The target is an LptE family protein from Cytophagales: MTINNFTLQTAGGPANLPLDLTERLKEYYQRYTNLKVIPSGGDLVLEGAIAGYDLVAVAPTATDQAGLNRLQITVQVRFTNNKDDTKSFEQPFSFYQDFPQNQTLSQNESRLVPKILDQIILDVFNKTAADW

The starting binder is a nanobody of 124 residues: QVQLVESVGGLVQPGDSLRLSCAASGPWHKINTVAWFRQVPGKEREFVSHINWVLTIKYADSVEGRFTISRDSAKRTVYLQMNTLAPEDTAAYYCAATIRYTGDGSSPEDYDSWGQGTLVTVSS

Modelled complex:
């Protein structure tokens, strides 16, 4: 399996986000599969781009919560199975985390980004692994 | 091998709209960029628009604001919506694809596969 470096295709987000996602993906596949992660020439190729990094306000709920900010990350993913193209796909994957509106993104980013990436990685993995 | 088939073009009047489609067969997931070019007889192919697989879009200045390119991965098709057509838009329209990164993506030499072309005529 080859995991190509992800790129940044949005104006927002940390400059290191594509590299961080790429390394977390490599680690996840190494840990949870018998696949060899090789630098190039894999029969399975995973690649993509950070397509969105969005911060939006969320109105207070009726459950006594303060107003929230929502950080959403969207990743455009391409998976190529060179042995069976019917298992190849490309699609967006997104997830979000909320934090209190009285806090800044910089106060929360290092805590929330890993949580968002972990869910996106799980969703990508489940899509690639559905037919193994 | 990527194979490309354009939809049937047409004869329209100035101000009309027409939508072209470019259906791809073969290894869709290897395609980096799909583009539209057009050619008037006796002239070189002119760049119209392109869209890559991460949805980066470019338009030629002559069509920006009137034409819209889009991509549908489920249908393995790229569309060109042509609005406010004028007689100068009369040409053979070609879709093209490449599996490699293009720099500018505006030159015919950037593309590896070509459709047969379809004629669009806007009456004068």
């Amino acid at each position: 399996m080859t995991i190509n470096n992800f790129t940044l295709q949005t104006a927002g987000g940390p400059a290191n986000l594509p590299l961080d996602l790429t390394e977390r993906l490599k680690e996840y596949y190494q840990r949870y599969t018998n696949l060899k992660v090789i630098p190039s020439g894999g029969d399975l190729v995973l690649e993509g781009a950070i397509a969105g990094y969005d911060l939006v306000a969320v109105a207070p709920t009726a459950t006594d919560q303060a107003g929230l900010n929502r950080l959403q990350i969207t990743v455009q993913v391409r998976f190529t199975n060179n042995k069976d193209d019917t298992k190849s796909f490309e699609q967006p994957f997104s997830f979000y985390q909320d934090f209190p509106q009285n806090q800044t993104l910089s106060q929360n980013e290092s805590r929330l980004v890993p949580k968002i990436l972990d869910q996106i990685i799980l969703d990508v993995f489940n899509k690639t692994a559905a037919d193994w | 091998q990527v194979q490309l088939v354009e939809s049937v073009g047409g004869l329209v009047q100035p101000g009309d709209s027409l939508r072209l489609s470019c259906a791809a067969s073969g290894p869709w997931h290897k395609i980096n960029t799909v583009a539209w070019f057009r050619q008037v007889p006796g002239k070189e192919r002119e760049f119209v628009s392109h869209i890559n697989w991460v949805l980066t879009i470019k338009y030629a200045d002559s069509v920006e604001g009137r034409f819209t390119i889009s991509r549908d991965s489920a249908k393995r098709t790229v569309y060109l919506q042509m609005n406010t057509l004028a007689p100068e838009d009369t040409a053979a329209y070609y879709c093209a694809a490449t599996i490699r990164y293009t720099g500018d993506g505006s030159s015919p030499e950037d593309y590896d596969s070509w459709g047969q072309g379809t004629l669009v005529t806007v009456s004068s």

The site spans the target's strand residues Glu47, Gly48, Ala49, Gln76, Arg78, Thr80, Phe89 and Glu90, helical Asp85 and Thr86, and loop residues Gln9 and Ser88. All structures and binding outcomes here are computed predictions, not measurements. Numbering is sequential along each chain, and all mutations are in the nanobody.

K30D+L55Y, in CDR1 and CDR2 respectively, is predicted to diminish binding. Neither this mutant nor the starting design settles into a reliable pose, so contacts offer no explanation.

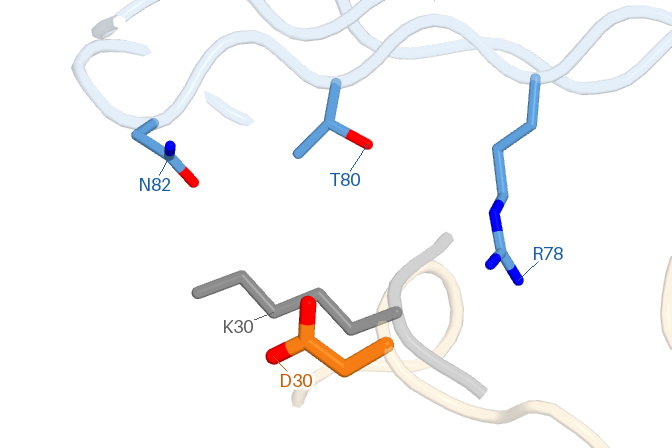
K30D near the target's Arg78, Thr80 and Asn82, with the old side chain gray, the new one orange and target residues blue. Here and below, any dashes link polar atoms that lie close in one sampled model; the text follows the consensus of the predictions, so the two can differ.

K30D alone is also predicted to diminish binding. The charge reversal leaves the pose uncertain, and the starting design remains the running best.

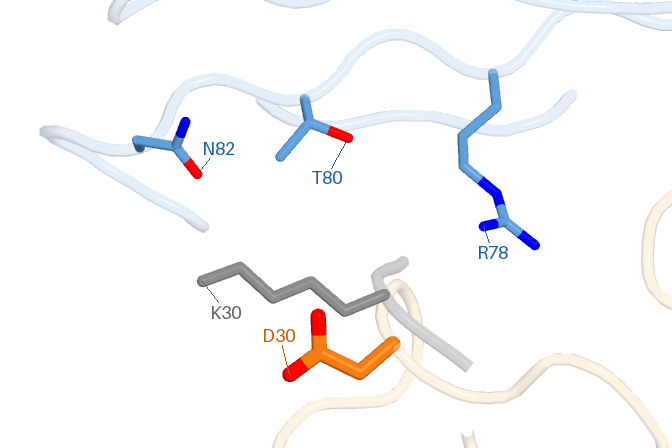
K30D with the target's Arg78, Thr80 and Asn82.

H29F+K30D+T56V is predicted to boost binding and becomes the running best. A defined pose emerges. The binder's Phe29 forms a backbone hydrogen bond to the target's Arg78 and rests against Arg78, Asp85, Ser88, Phe89 and Glu90. Its Val56 meets the target's Gln9, while Asp30 only grazes Arg78. The phenyl ring's broad footprint suggests a major role, although the three mutations cannot be credited separately.

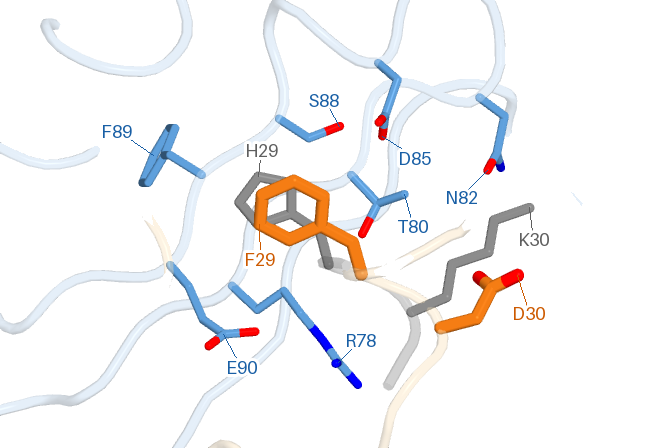
H29F+K30D with the target's Arg78, Asp85, Ser88, Phe89 and Glu90.

With I31N+L55Q, predicted binding diminishes sharply. In the running best, Ile31 makes a backbone hydrogen bond to the target's Arg78, and Leu55 lies against its Gln76. The mutant has no dependable pose. Asparagine keeps the backbone groups, so the loss may instead reflect replacing hydrophobic side chains with amides, which cost more to remove from water.

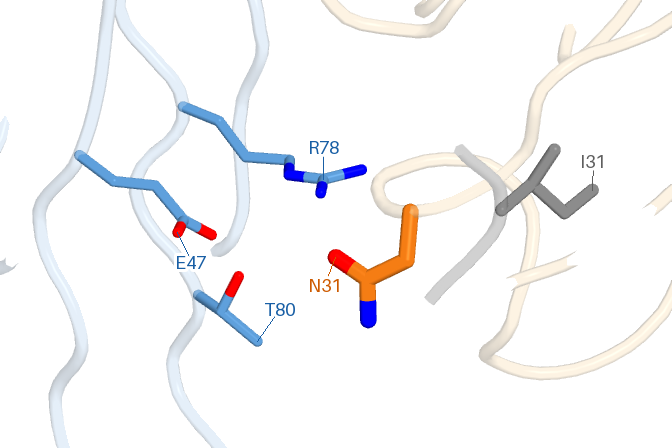
I31N laid onto the earlier pose, with the target's Glu47, Arg78 and Thr80.

T33S, which removes a methyl group from CDR1, is predicted to boost binding and is carried forward. Neither threonine nor serine touches the target consistently, so the contacts leave this gain unexplained.

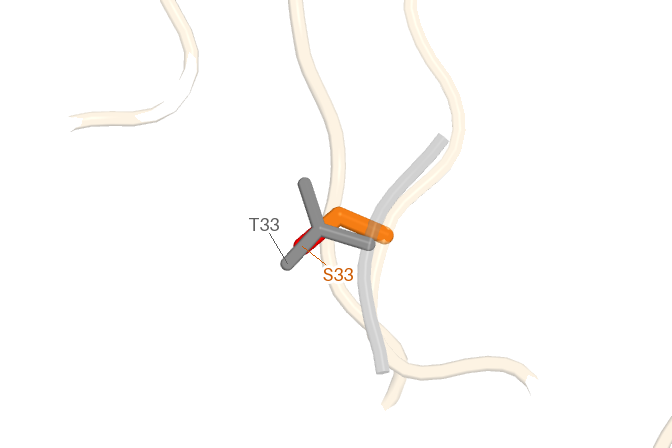
T33S, with no target residue close enough to draw.

For W53F+L55Y the prediction is a boost in binding, giving a new running best. The binder's Trp53 lay against the target's Glu47, Gly48, Gln76, Arg78 and Glu90, with a backbone hydrogen bond to Gln76. The smaller Phe53 keeps only Glu47 and Arg78. However, where Leu55 only brushed Gln76, Tyr55 lies against Gln76 and Glu90 and hydrogen-bonds to the latter.

Other binder residues adjust: Val54 trades the target's Gln9 for Gly48, Tyr101 gains a hydrogen bond to Glu47, and Ser73 loses one to Glu90. The new rings may share the surface more effectively. L55Y also appeared in the unfavorable first mutant, so its value may depend on its surroundings.

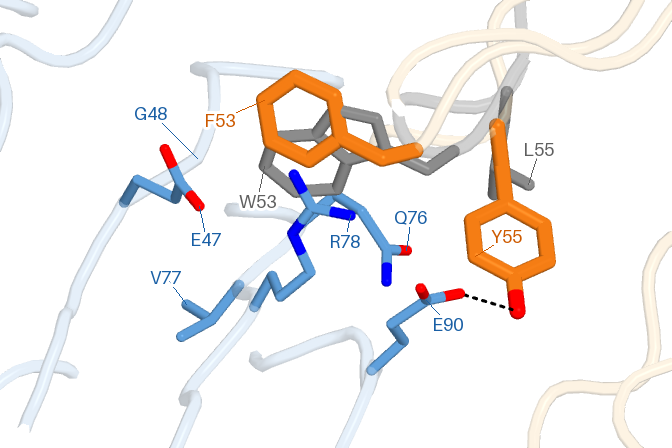
W53F+L55Y with the target's Glu47, Gly48, Gln76, Arg78 and Glu90.

S106T leaves predicted binding essentially unchanged and is not retained. This CDR3 position makes no lasting target contact with or without the extra methyl group.

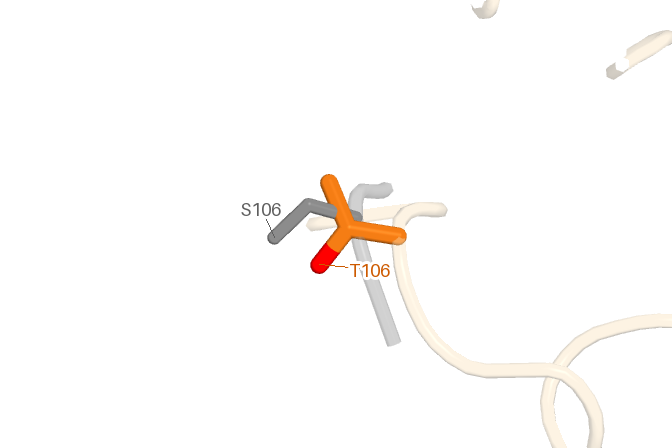
S106T, with no target residue within drawing range.

F53Q+V54S is predicted to diminish binding greatly. The binder's Phe53 covered the target's Glu47 and Arg78, and Val54 sat against Gly48, Ala49 and Gln76. With polar replacements, the pose becomes uncertain. Glycine and alanine leave a strand's surface accessible, which plausibly suits a compact nonpolar partner better than a hydroxyl group.

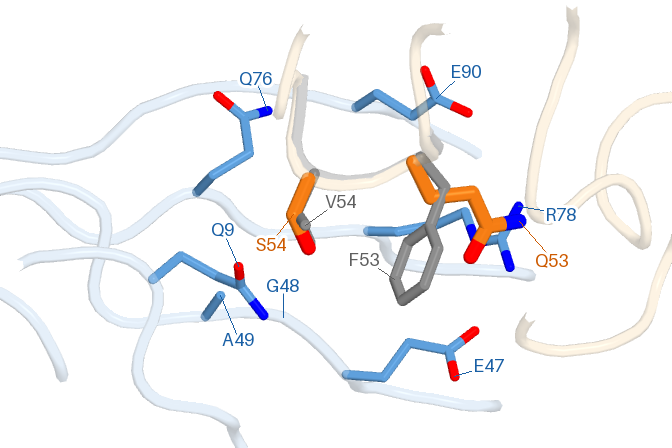
F53Q+V54S laid onto the earlier pose, with the target's Glu47, Gly48, Ala49, Gln76 and Arg78.

I57T+Y101K is predicted to boost binding, and both mutations join the running best. In CDR3, Tyr101's hydrogen bond to the target's Glu47 gives way to a salt bridge from Lys101. Position 57 has no stable contact before or after. Pairing opposite charges is the likelier source of the gain, but it is not tested alone.

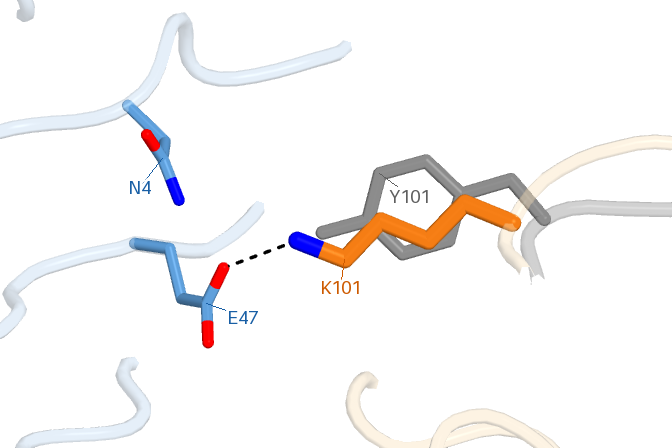
Y101K with the target's Asn4 and Glu47.

W28F+S106T+P108L is expected to boost binding and becomes the running best. The binder's Trp28 hydrogen-bonded to the target's Glu90, whereas Phe28, lacking the indole NH, merely skims Arg78 and Glu90. Positions 106 and 108 remain without steady contacts. Meanwhile, the binder's framework residue Arg76 gains a hydrogen bond to the backbone of the target's Asp85. A small shift in seating may outweigh the lost bond, though the responsible mutation is unclear.

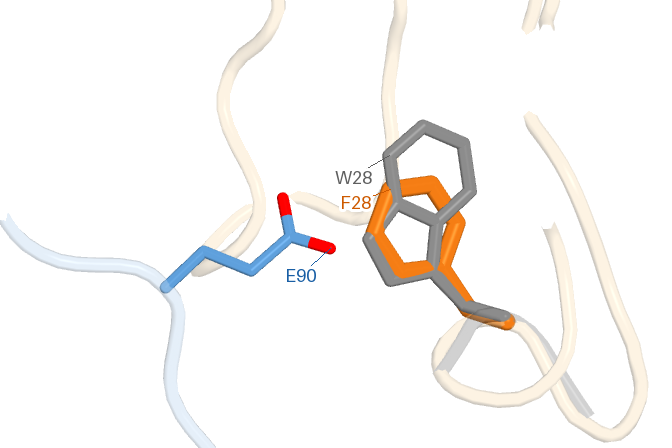
W28F with the target's Glu90.

F28W+I31Y+Y55Q brings a steep fall in predicted binding, and no clear pose survives. Tryptophan was compatible with a pose at position 28 earlier, so suspicion falls on the other mutations. A bulky Tyr31 may disturb the backbone hydrogen bond that Ile31 made to the target's Arg78, while Gln55 lacks the ring that lay against Gln76 and Glu90.

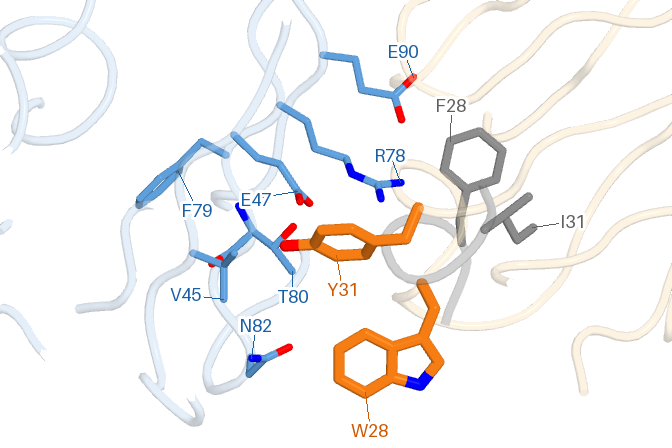
F28W+I31Y laid onto the earlier pose, with the target's Glu47, Arg78, Thr80 and Glu90.

Y55I+K101R is predicted to diminish binding. The binder's Arg101 behaves like Lys101, forming a salt bridge with the target's Glu47 while sitting near the like charge of Arg78. Ile55 still meets the target's Gln76 but loses both the packing and the hydrogen bond at Glu90, making it the more probable cause.

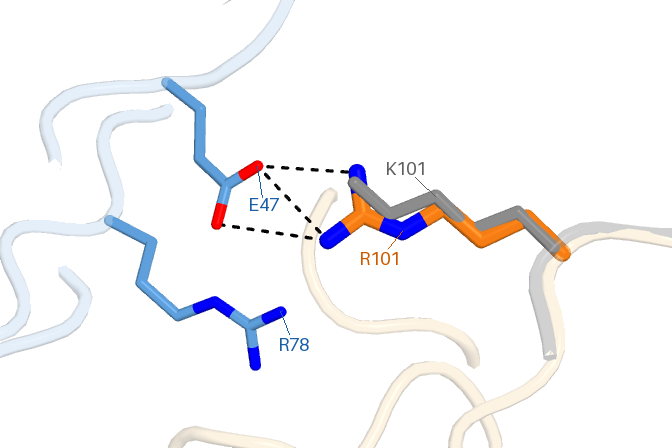
K101R with the target's Glu47 and Arg78.

Under F28L+F53L, predicted binding diminishes markedly and the pose is no longer reliable. The binder's Phe28 touched the target only lightly, but Phe53 lay against Glu47 and Arg78. Leucine preserves hydrophobicity without the flat aromatic face that can rest along long charged side chains. Ring shape may therefore matter, although either mutation could be responsible.

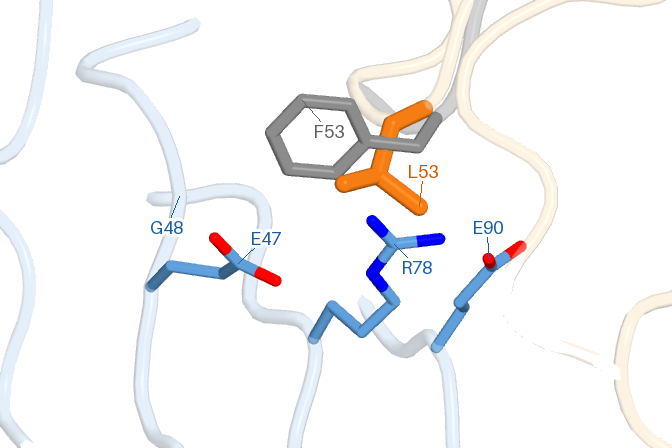
F53L laid onto the earlier pose, with the target's Glu47, Gly48, Arg78 and Glu90.

Y55N by itself is predicted to diminish binding severely. The short Asn55 hardly reaches the target's Gln76 and loses Glu90 altogether. The binder's Arg76 also loses its hydrogen bond to the target's Asp85 backbone, and relief of the like-charge approach between Lys101 and the target's Arg78 does not compensate. This single mutation shows the importance of Tyr55 in the model, probably through its combination of reach, ring surface and hydroxyl group.

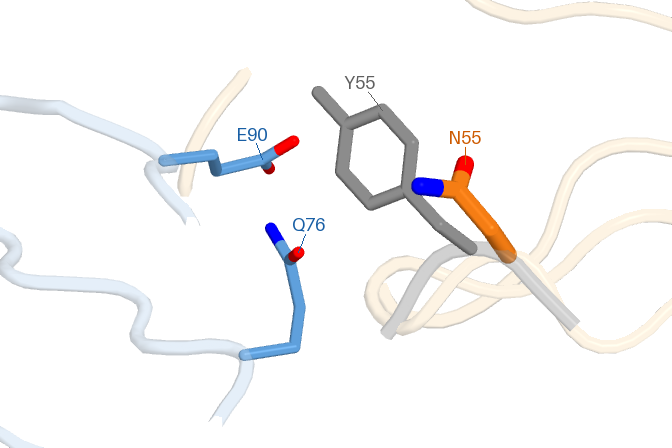
Y55N with the target's Gln76 and Glu90.

Y55G+K101E+D104S is likewise expected to diminish binding greatly, leaving no trustworthy pose. Gly55 removes the side chain that engaged the target's Gln76 and Glu90, and Glu101 would put a negative charge where lysine paired with the target's Glu47. Either could suffice. The binder's Asp104 had no persistent contact to lose.

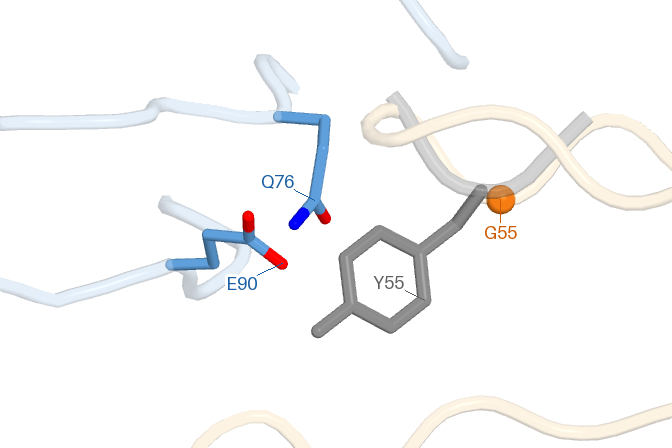
Y55G with the target's Gln76 and Glu90.

F53Y+V54H+Y55K produces a large drop in predicted binding, again without a defined pose. Tyr53 adds a hydroxyl to the ring that met the target's Glu47 and Arg78, and His54 may be too bulky or polar against Gly48 and Ala49. Lys55 could in principle pair with the target's Glu90, but it sacrifices the tyrosine's ring, and the charge does not rescue this combination.

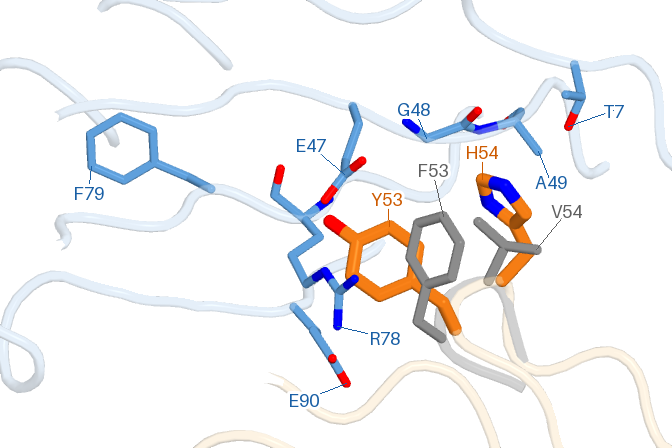
F53Y+V54H laid onto the earlier pose, with the target's Glu47, Gly48, Ala49, Arg78 and Glu90.

The best design overall carries W28F+H29F+K30D+T33S+W53F+L55Y+T56V+I57T+Y101K+S106T+P108L. It has a confidently modelled interface and is predicted to bind far better than the starting design: QVQLVESVGGLVQPGDSLRLSCAASGPFFDINSVAWFRQVPGKEREFVSHINFVYVTKYADSVEGRFTISRDSAKRTVYLQMNTLAPEDTAAYYCAATIRKTGDGTSLEDYDSWGQGTLVTVSS

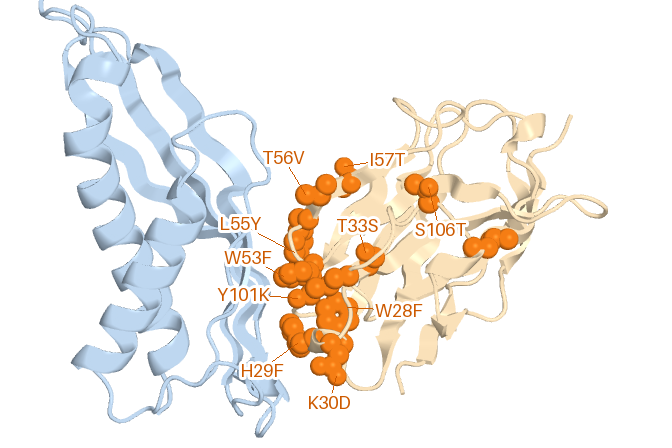
The final complex, with the target pale blue, the binder pale orange and side chains that differ from the start as orange spheres.

The predictions favor a binder that lays aromatic rings across this largely polar site. In CDR1, Phe29 covers the target's Arg78, Thr80, Asp85 and the stretch from Ser88 to Glu90, and both Phe29 and Ile31 make backbone hydrogen bonds to Arg78. In CDR2, the favored pattern is phenylalanine at 53 against the target's Glu47 and Arg78, compact valines at 54 against Gly48 and Ala49 and at 56 against Gln9, and tyrosine at 55 against Gln76 and Glu90. Tyr55 has the most direct support, since most other assignments rest on combined mutations.

Positive charges complete the modelled interface. The binder's Lys101 pairs with the target's Glu47, and its framework residues Arg71 and Arg76 pair with Glu90 and Asp85 respectively, with Ser73 also resting against Glu90. Lys101 and Arg71 do so despite lying near the target's Arg78.

The predictions argue against giving up the tyrosine at 55 and, less directly, against polar or bulky replacements at 31 and 54, a nonaromatic residue at 53, and a negative charge at 101.